# Nanobody substitutions against a RusA-like endonuclease

The target is the Holliday junction resolvase RusA-like endonuclease from Betaproteobacteria.

Target sequence: MIRFTVPGEPVGKGRPRAFRMGNSIRMHTPDATARYENLVALVARQAMEGRAPMAGAVSMGLHLVTVPPASWSKRKRAAALAGAIRPTTKPDCDNVLKAIADACNGIVFIDDKQVCEVTIKKLYGETPGASVAVAEVLA

Starting nanobody, numbered sequentially along the chain: QWQLVESGGGLVQAGGSLRLSCTASGFTFSDYAMGWYRQTAGNEREWVAMIGTKGKTNYADSVKGRFTISRDNAKNTVYLQMNSLKPEDTAVYYCAAIDLSTGRRSWGQGTPVTVSS

A model of the two together, with the target as the first chain:
Amino acid sequence: MIRFTVPGEPVGKGRPRAFRMGNSIRMHTPDATARYENLVALVARQAMEGRAPMAGAVSMGLHLVTVPPASWSKRKRAAALAGAIRPTTKPDCDNVLKAIADACNGIVFIDDKQVCEVTIKKLYGETPGASVAVAEVLA
Amino acid sequence: QWQLVESGGGLVQAGGSLRLSCTASGFTFSDYAMGWYRQTAGNEREWVAMIGTKGKTNYADSVKGRFTISRDNAKNTVYLQMNSLKPEDTAVYYCAAIDLSTGRRSWGQGTPVTVSS
Repeated sequence: MIRFTVPGEPVGKGRPRAFRMGNSIRMHTPDATARYENLVALVARQAMEGRAPMAGAVSMGLHLVTVPPASWSKRKRAAALAGAIRPTTKPDCDNVLKAIADACNGIVFIDDKQVCEVTIKKLYGETPGASVAVAEVLA
Repeated sequence: QWQLVESGGGLVQAGGSLRLSCTASGFTFSDYAMGWYRQTAGNEREWVAMIGTKGKTNYADSVKGRFTISRDNAKNTVYLQMNSLKPEDTAVYYCAAIDLSTGRRSWGQGTPVTVSS
């Protein structure tokens, strides 16, 4: 099992942006998504410690932590930090999974098609981050 | 009959280059990730490079920047371009087909590489 934590507010895979280059339309990943994926890749490489990527079926677990809005009352923020209120705002769980899985591709596992089980939770906390666990699925 | 046949090994001086090839038969090559591994006497095989079915590559730290893995699905062949060779790269190099559902490797017979100082 490989475990690592990506610091900072979780970022979802953004919509590709179209832009003109002469007579053609090009698609490009937003800068925020690209920066987040680079950070995920860096942390994942460090956690792998030079090990070969996982080759069989894998499971991914994500605990996504975001900070309660500063505009909330002290009571509401305390309830959020205690787990009584869950995040129902962006980024969406599936978009964060896509960003993290794309960044892990070729590092933690060989192909992202190896991911056959996923668990994702969004939580409020004092320190934003994404805790990632990747494990081989035993037969 | 399932086969992986490596070629391109040999004797080379430090700083030199070699290109290893591995040709596959008897299975659907494009469905498999491919890898290069190497082994010295008395040690376990160590991974060198991997290439996924979609072309994503990864390398062991000891070879990153010097070795390049590639594949040609039309020729059922995976390659390892080895540049800036060092004596510590001396080993028997093995091609592997990797079953991504089980993690099992099917091995070739190996091709020896000797890098002289």

Every structure and binding outcome here comes from a computed prediction, not a measurement.

## Step 1: G52R

Following G52R, predicted binding is reduced. The binder's Gly52, in CDR2, only grazes target Ile110 and Asp111, and with arginine there the nanobody cannot be placed reliably. A long side chain probably lacks room, so the starting design remains the baseline.

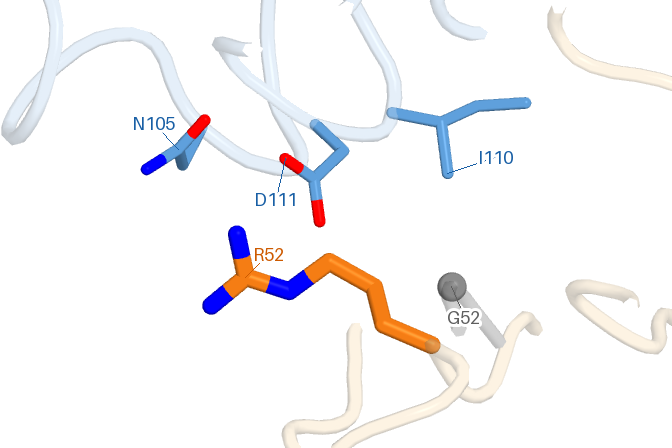
G52R with target Asn105, Ile110 and Asp111, showing the old side chain in gray, the new one in orange and target residues in blue. In every panel, a dashed line is a polar contact in that particular model; the description keeps to bonds found in a majority of the models.

## Step 2: S101Y

The S101Y variant's predicted affinity increases. Ser101 in CDR3 hardly reaches target Gly56 and Ala57, whereas tyrosine rests against Ala57 and forms a backbone-to-backbone hydrogen bond with it.

Nearby, binder Leu100 gains its own backbone bond to target Ala57, and binder Ile98 settles against target Ala55. The ring may be seating CDR3 so that the main chains can pair. S101Y joins the baseline.

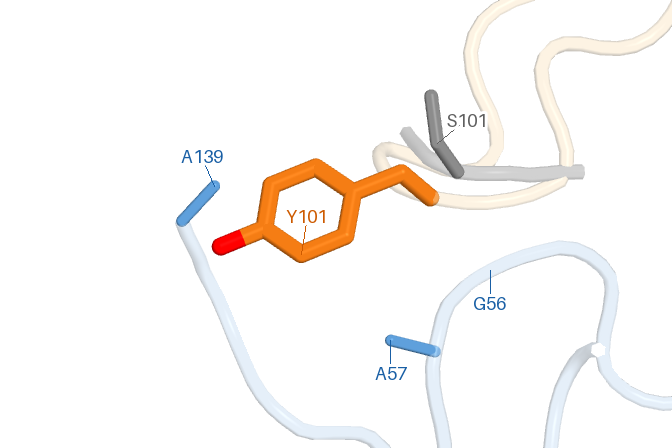
S101Y with target Gly56, Ala57 and Ala139.

## Step 3: N58D

Modelled binding after N58D is much weaker. Asn58 in CDR2 lies against target Gly106 and hydrogen-bonds to its backbone, while the aspartate variant has no dependable binding mode. Aspartate is similar in shape but charged, and cannot donate a hydrogen bond, which would make it a poor partner for a backbone carbonyl. Asn58 stays.

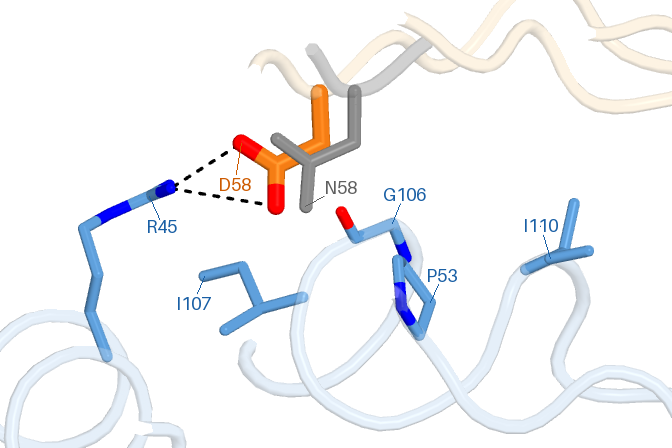
N58D with target Arg45, Pro53, Gly106, Ile107 and Ile110.

## Step 4: G103S

Against the baseline, the predicted outcome for G103S is a large loss. Gly103 in CDR3 skims target Ala55 and Gly56, and serine leaves the complex without a convincing arrangement. The loop may need glycine's small size or its unusual backbone angles, and the glycine is kept.

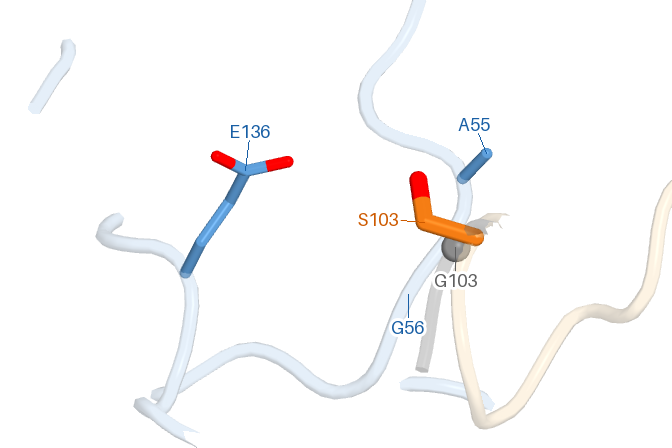
G103S with target Ala55, Gly56 and Glu136.

## Step 5: I51Y

I51Y is expected to weaken the complex greatly. Ile51 in CDR2 has only marginal contact with target Ile110, and tyrosine makes no consistent contact at all.

Binder Lys54 picks up packing and a salt bridge with target Asp111. However, binder Met50 leaves target Pro53, binder Thr53 loses its backbone hydrogen bond to target Asp111, and binder Ile98 leaves target Ala55. The larger ring seems to displace its neighbours, and it is not carried forward.

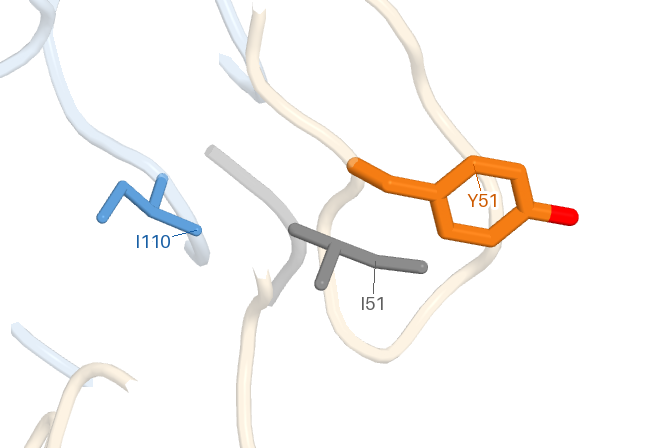
I51Y with target Ile110.

## Step 6: L100T

The binder takes L100T, and its predicted grip loosens sharply. Leu100 in CDR3 pairs its backbone with target Ala57 while nestling against target Asp111, Lys113 and Gln114. Threonine retains only the Gln114 contact. Being shorter and more polar, it probably cannot span this patch, so leucine stays.

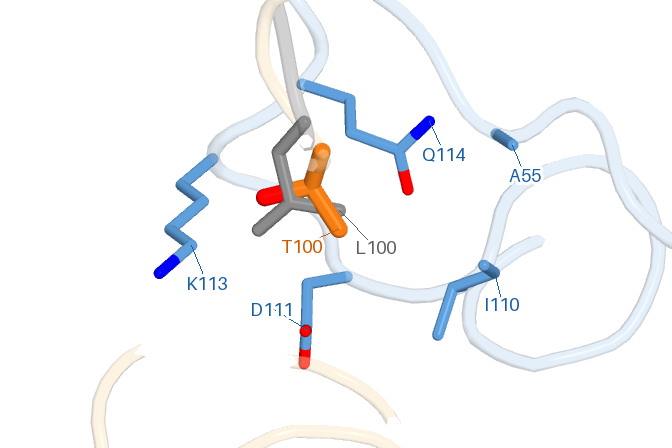
L100T with target Ala55, Ile110, Asp111, Lys113 and Gln114.

## Step 7: T53R

Following T53R, predicted binding is enhanced. Thr53 in CDR2 hydrogen-bonds to target Asp111 through both backbone and side chain. Arginine keeps the backbone bond, forms a salt bridge with Asp111, and lies along both it and target Lys113.

That puts like charges close together, but the salt bridge and added packing apparently outweigh the repulsion. The baseline now carries S101Y and T53R.

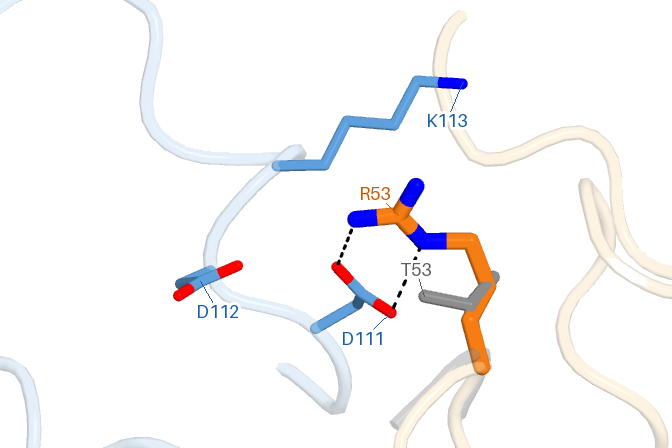
T53R with target Asp111, Asp112 and Lys113.

## Step 8: T102Y

The T102Y variant's computed affinity is roughly maintained. Thr102 in CDR3 brushes target Gly56 and Leu138, and tyrosine makes fuller contact with Leu138. The added packing brings no clear benefit, so the baseline keeps threonine.

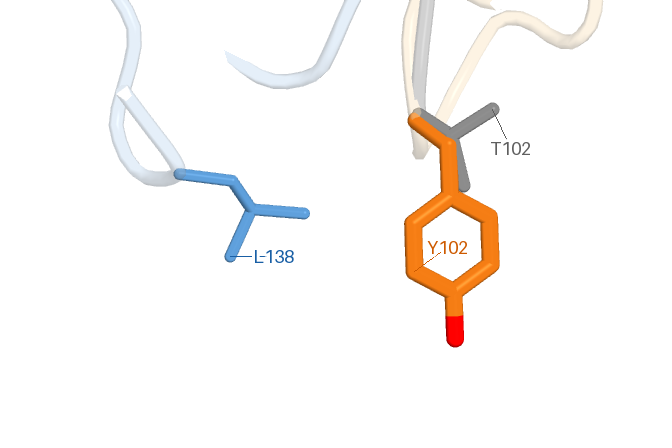
T102Y with target Leu138.

## Step 9: G52V

Predicted binding after G52V is far weaker. The binder glycine's light contact with target Ile110 and Asp111 gives way to a complex that cannot be modelled reliably. Valine is uncharged and much smaller than arginine, which points to tight space or backbone geometry as the constraint. Gly52 stays.

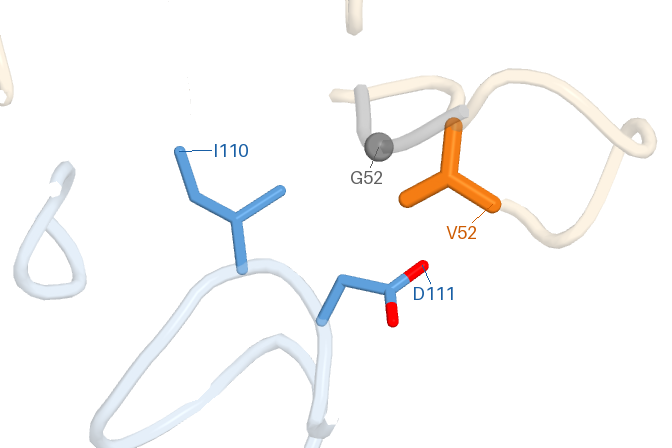
G52V with target Ile110 and Asp111.

## Step 10: D99I

Relative to the baseline, D99I is a heavy predicted loss. Asp99 in CDR3 scarcely meets target Ala55 and Gly56, yet the isoleucine variant finds no trustworthy placement. The contacts don't explain this, though aspartate might support the loop's shape. The substitution is dropped.

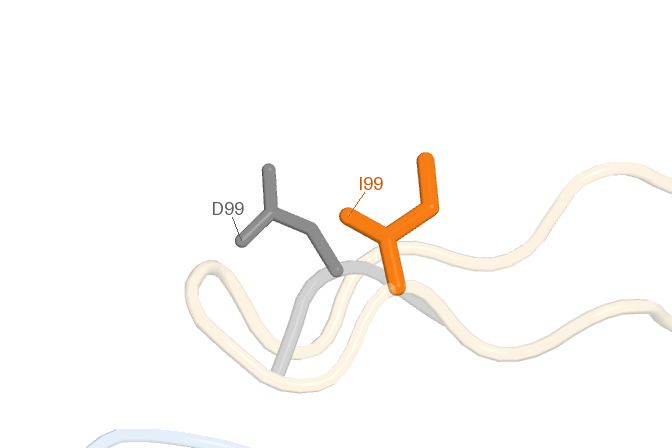
D99I, with no target residue close enough to be drawn.

## Step 11: Y101T

Y101T is expected to weaken the complex substantially. In the current baseline, binder Tyr101 leans on target Ala57 and Leu138. Threonine preserves the backbone bond to Ala57 but gives up that packing, and binder Arg53 loses its packing against target Asp111. Backbone pairing alone appears insufficient, so tyrosine stays.

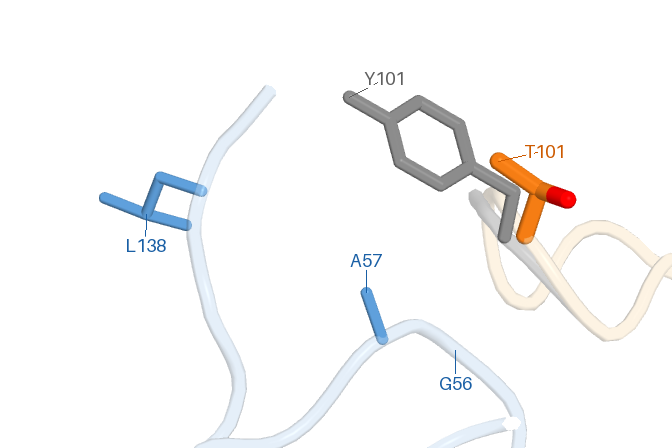
Y101T with target Gly56, Ala57 and Leu138.

## Step 12: G52Y

With G52Y, the binder's modelled grip is greatly loosened. Where glycine sits lightly beside target Ile110 and Asp111, tyrosine yields no credible complex. Charged, branched and aromatic replacements all fare worse, consistent with a position that has little room for a side chain. The baseline is unchanged.

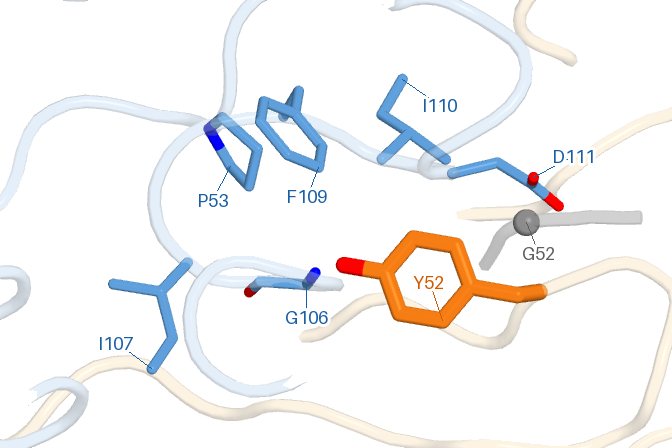
G52Y with target Pro53, Gly106, Ile107, Phe109, Ile110 and Asp111.

## Step 13: M50F

Following M50F, predicted binding is sharply reduced. Met50 in CDR2 sits against target Pro53 and Ile110. Phenylalanine keeps these contacts and adds target Ala52.

Elsewhere, binder Lys54 loses its salt bridge with target Asp112, and binder Ile98 trades target Ala55 for Ile110. The rigid ring may shift the whole interface, whereas flexible methionine can adapt to it. Met50 is retained.

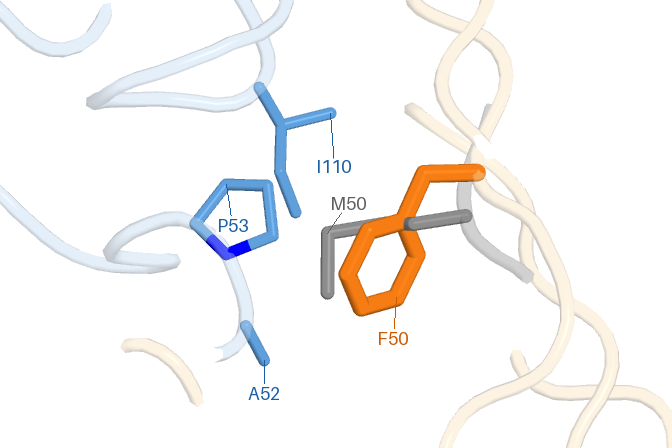
M50F with target Ala52, Pro53 and Ile110.

## Step 14: Y101R

The Y101R variant's predicted affinity falls steeply. Arginine only grazes target Gly56 and Ala57, losing tyrosine's packing and backbone bond. Binder Leu100 also loses its bond to target Ala57, and binder Arg53 loses its backbone bond and packing with target Asp111.

Binder Ala33, Ile98 and Leu100 now contact target Ile110, without making up the difference. As with threonine, this suggests that the ring helps hold the loops in place. Tyr101 stays.

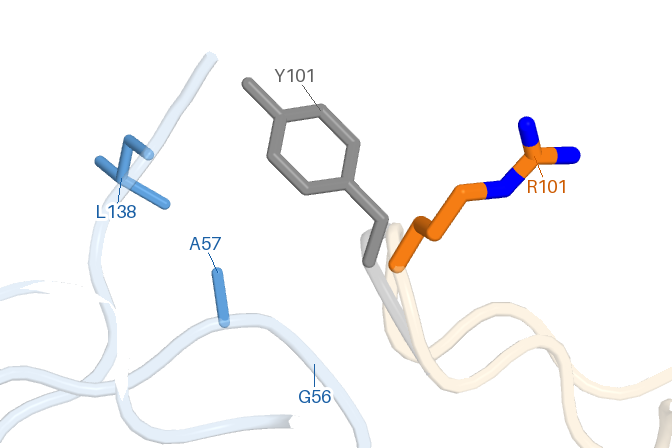
Y101R with target Gly56, Ala57 and Leu138.

## Step 15: R53Y

Computed binding after R53Y is much weaker. Binder Arg53 bonds to target Asp111 and lies against target Lys113, while the tyrosine variant has no reliable position on the target. A neutral ring cannot supply the salt bridge and may be too broad for the site. Arginine is kept.

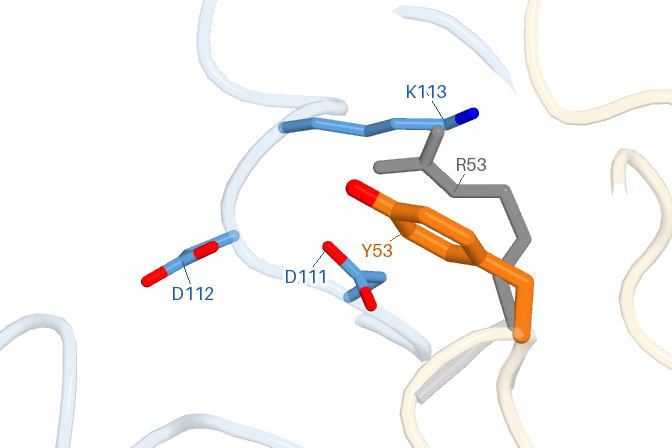
R53Y with target Asp111, Asp112 and Lys113.

## Step 16: L100T with Arg53 present

Against the baseline that now includes T53R, L100T is again a large predicted loss. Binder Leu100 still links target Ala57 with Asp111, Lys113 and Gln114, and this time threonine gives no convincing complex. The binder's arginine evidently does not compensate, so leucine remains.

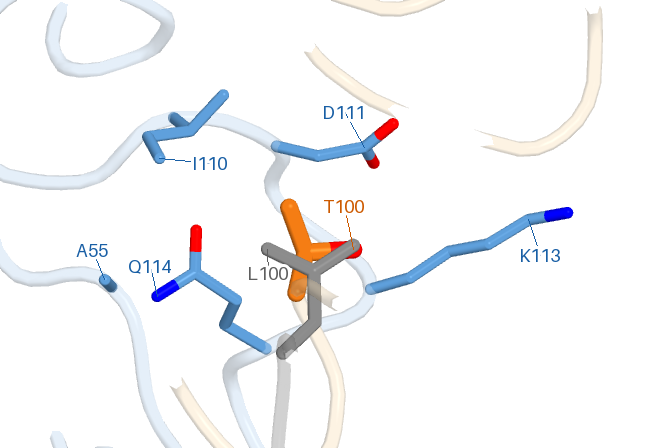
L100T with target Ala55, Ile110, Asp111, Lys113 and Gln114.

## Step 17: T102I

T102I is expected to weaken the complex severely. Like threonine, isoleucine only brushes target Gly56 and Leu138. However, binder Ile98 leaves target Ala55, binder Leu100 loses its backbone bond to target Ala57, and both move onto target Ile110.

Since tyrosine is tolerated here, size alone is an unlikely cause. Isoleucine's branched shape without a hydroxyl may favor a different loop arrangement. Thr102 stays.

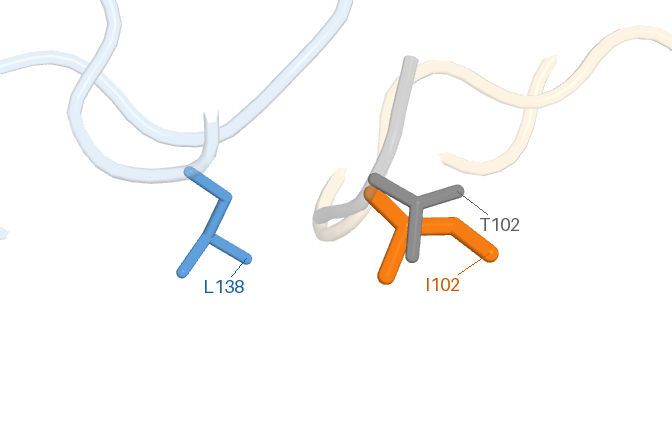
T102I with target Leu138.

## Step 18: R53K

The binder takes R53K, and its predicted grip loosens greatly. Arginine's contacts with target Asp111 and Lys113 give way to an uncertain placement. Lysine keeps the positive charge, so arginine's advantage probably depends on the reach and hydrogen-bonding geometry of its flat guanidinium group. Arg53 is retained.

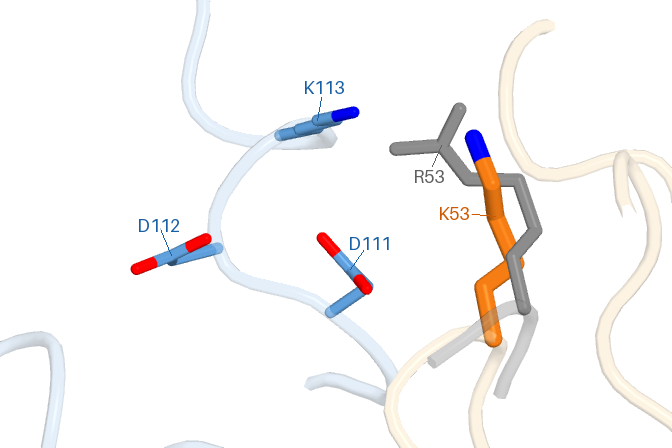
R53K with target Asp111, Asp112 and Lys113.

## The final design: T53R and S101Y

The best design overall carries T53R and S101Y. It is predicted to bind far better than the start, with moderate confidence in the modelled interface.

Final sequence: QWQLVESGGGLVQAGGSLRLSCTASGFTFSDYAMGWYRQTAGNEREWVAMIGRKGKTNYADSVKGRFTISRDNAKNTVYLQMNSLKPEDTAVYYCAAIDLYTGRRSWGQGTPVTVSS

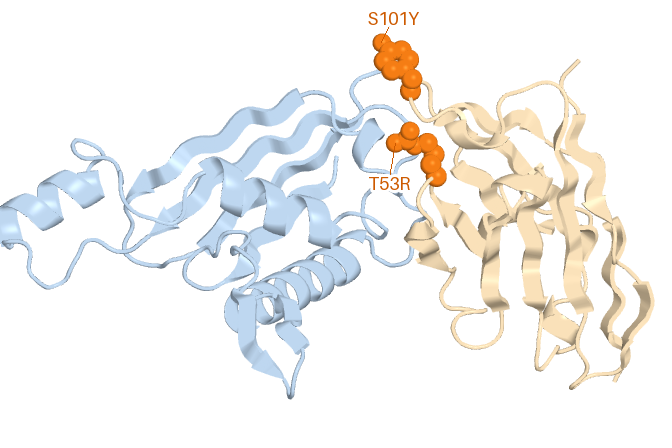
The whole final complex, with the target in pale blue, the binder in pale orange and the T53R and S101Y side chains as orange spheres.

## What this target wants from a binder

In CDR3, the predictions favor backbone pairing with target Ala57, supported by leucine at binder position 100 and a tyrosine ring at 101. The leucine reaches target Asp111 and the helical Lys113 and Gln114, the ring covers target Ala57 and Leu138, and binder Ile98 meets target Ala55.

In CDR2, they favor arginine at 53 and lysine at 54, facing target Asp111 and Asp112 respectively. They also favor flexible Met50 against target Pro53 and Ile110, and the neutral amide of Asn58 at the backbone of target Gly106. Binder Trp47 lies along target Arg51 to Pro53 and binder Lys56 against target Asn105, although these binder residues, like Lys54 and Ile98, are never varied.

The predictions argue against replacing binder Gly52 or Gly103, putting aromatic rings at 50, 51 or 53, using lysine at 53, or placing isoleucine at 99 or 102. Extra contact with target Ile110 looks like a poor trade when CDR3 gives up target Ala55 or Ala57 to get it.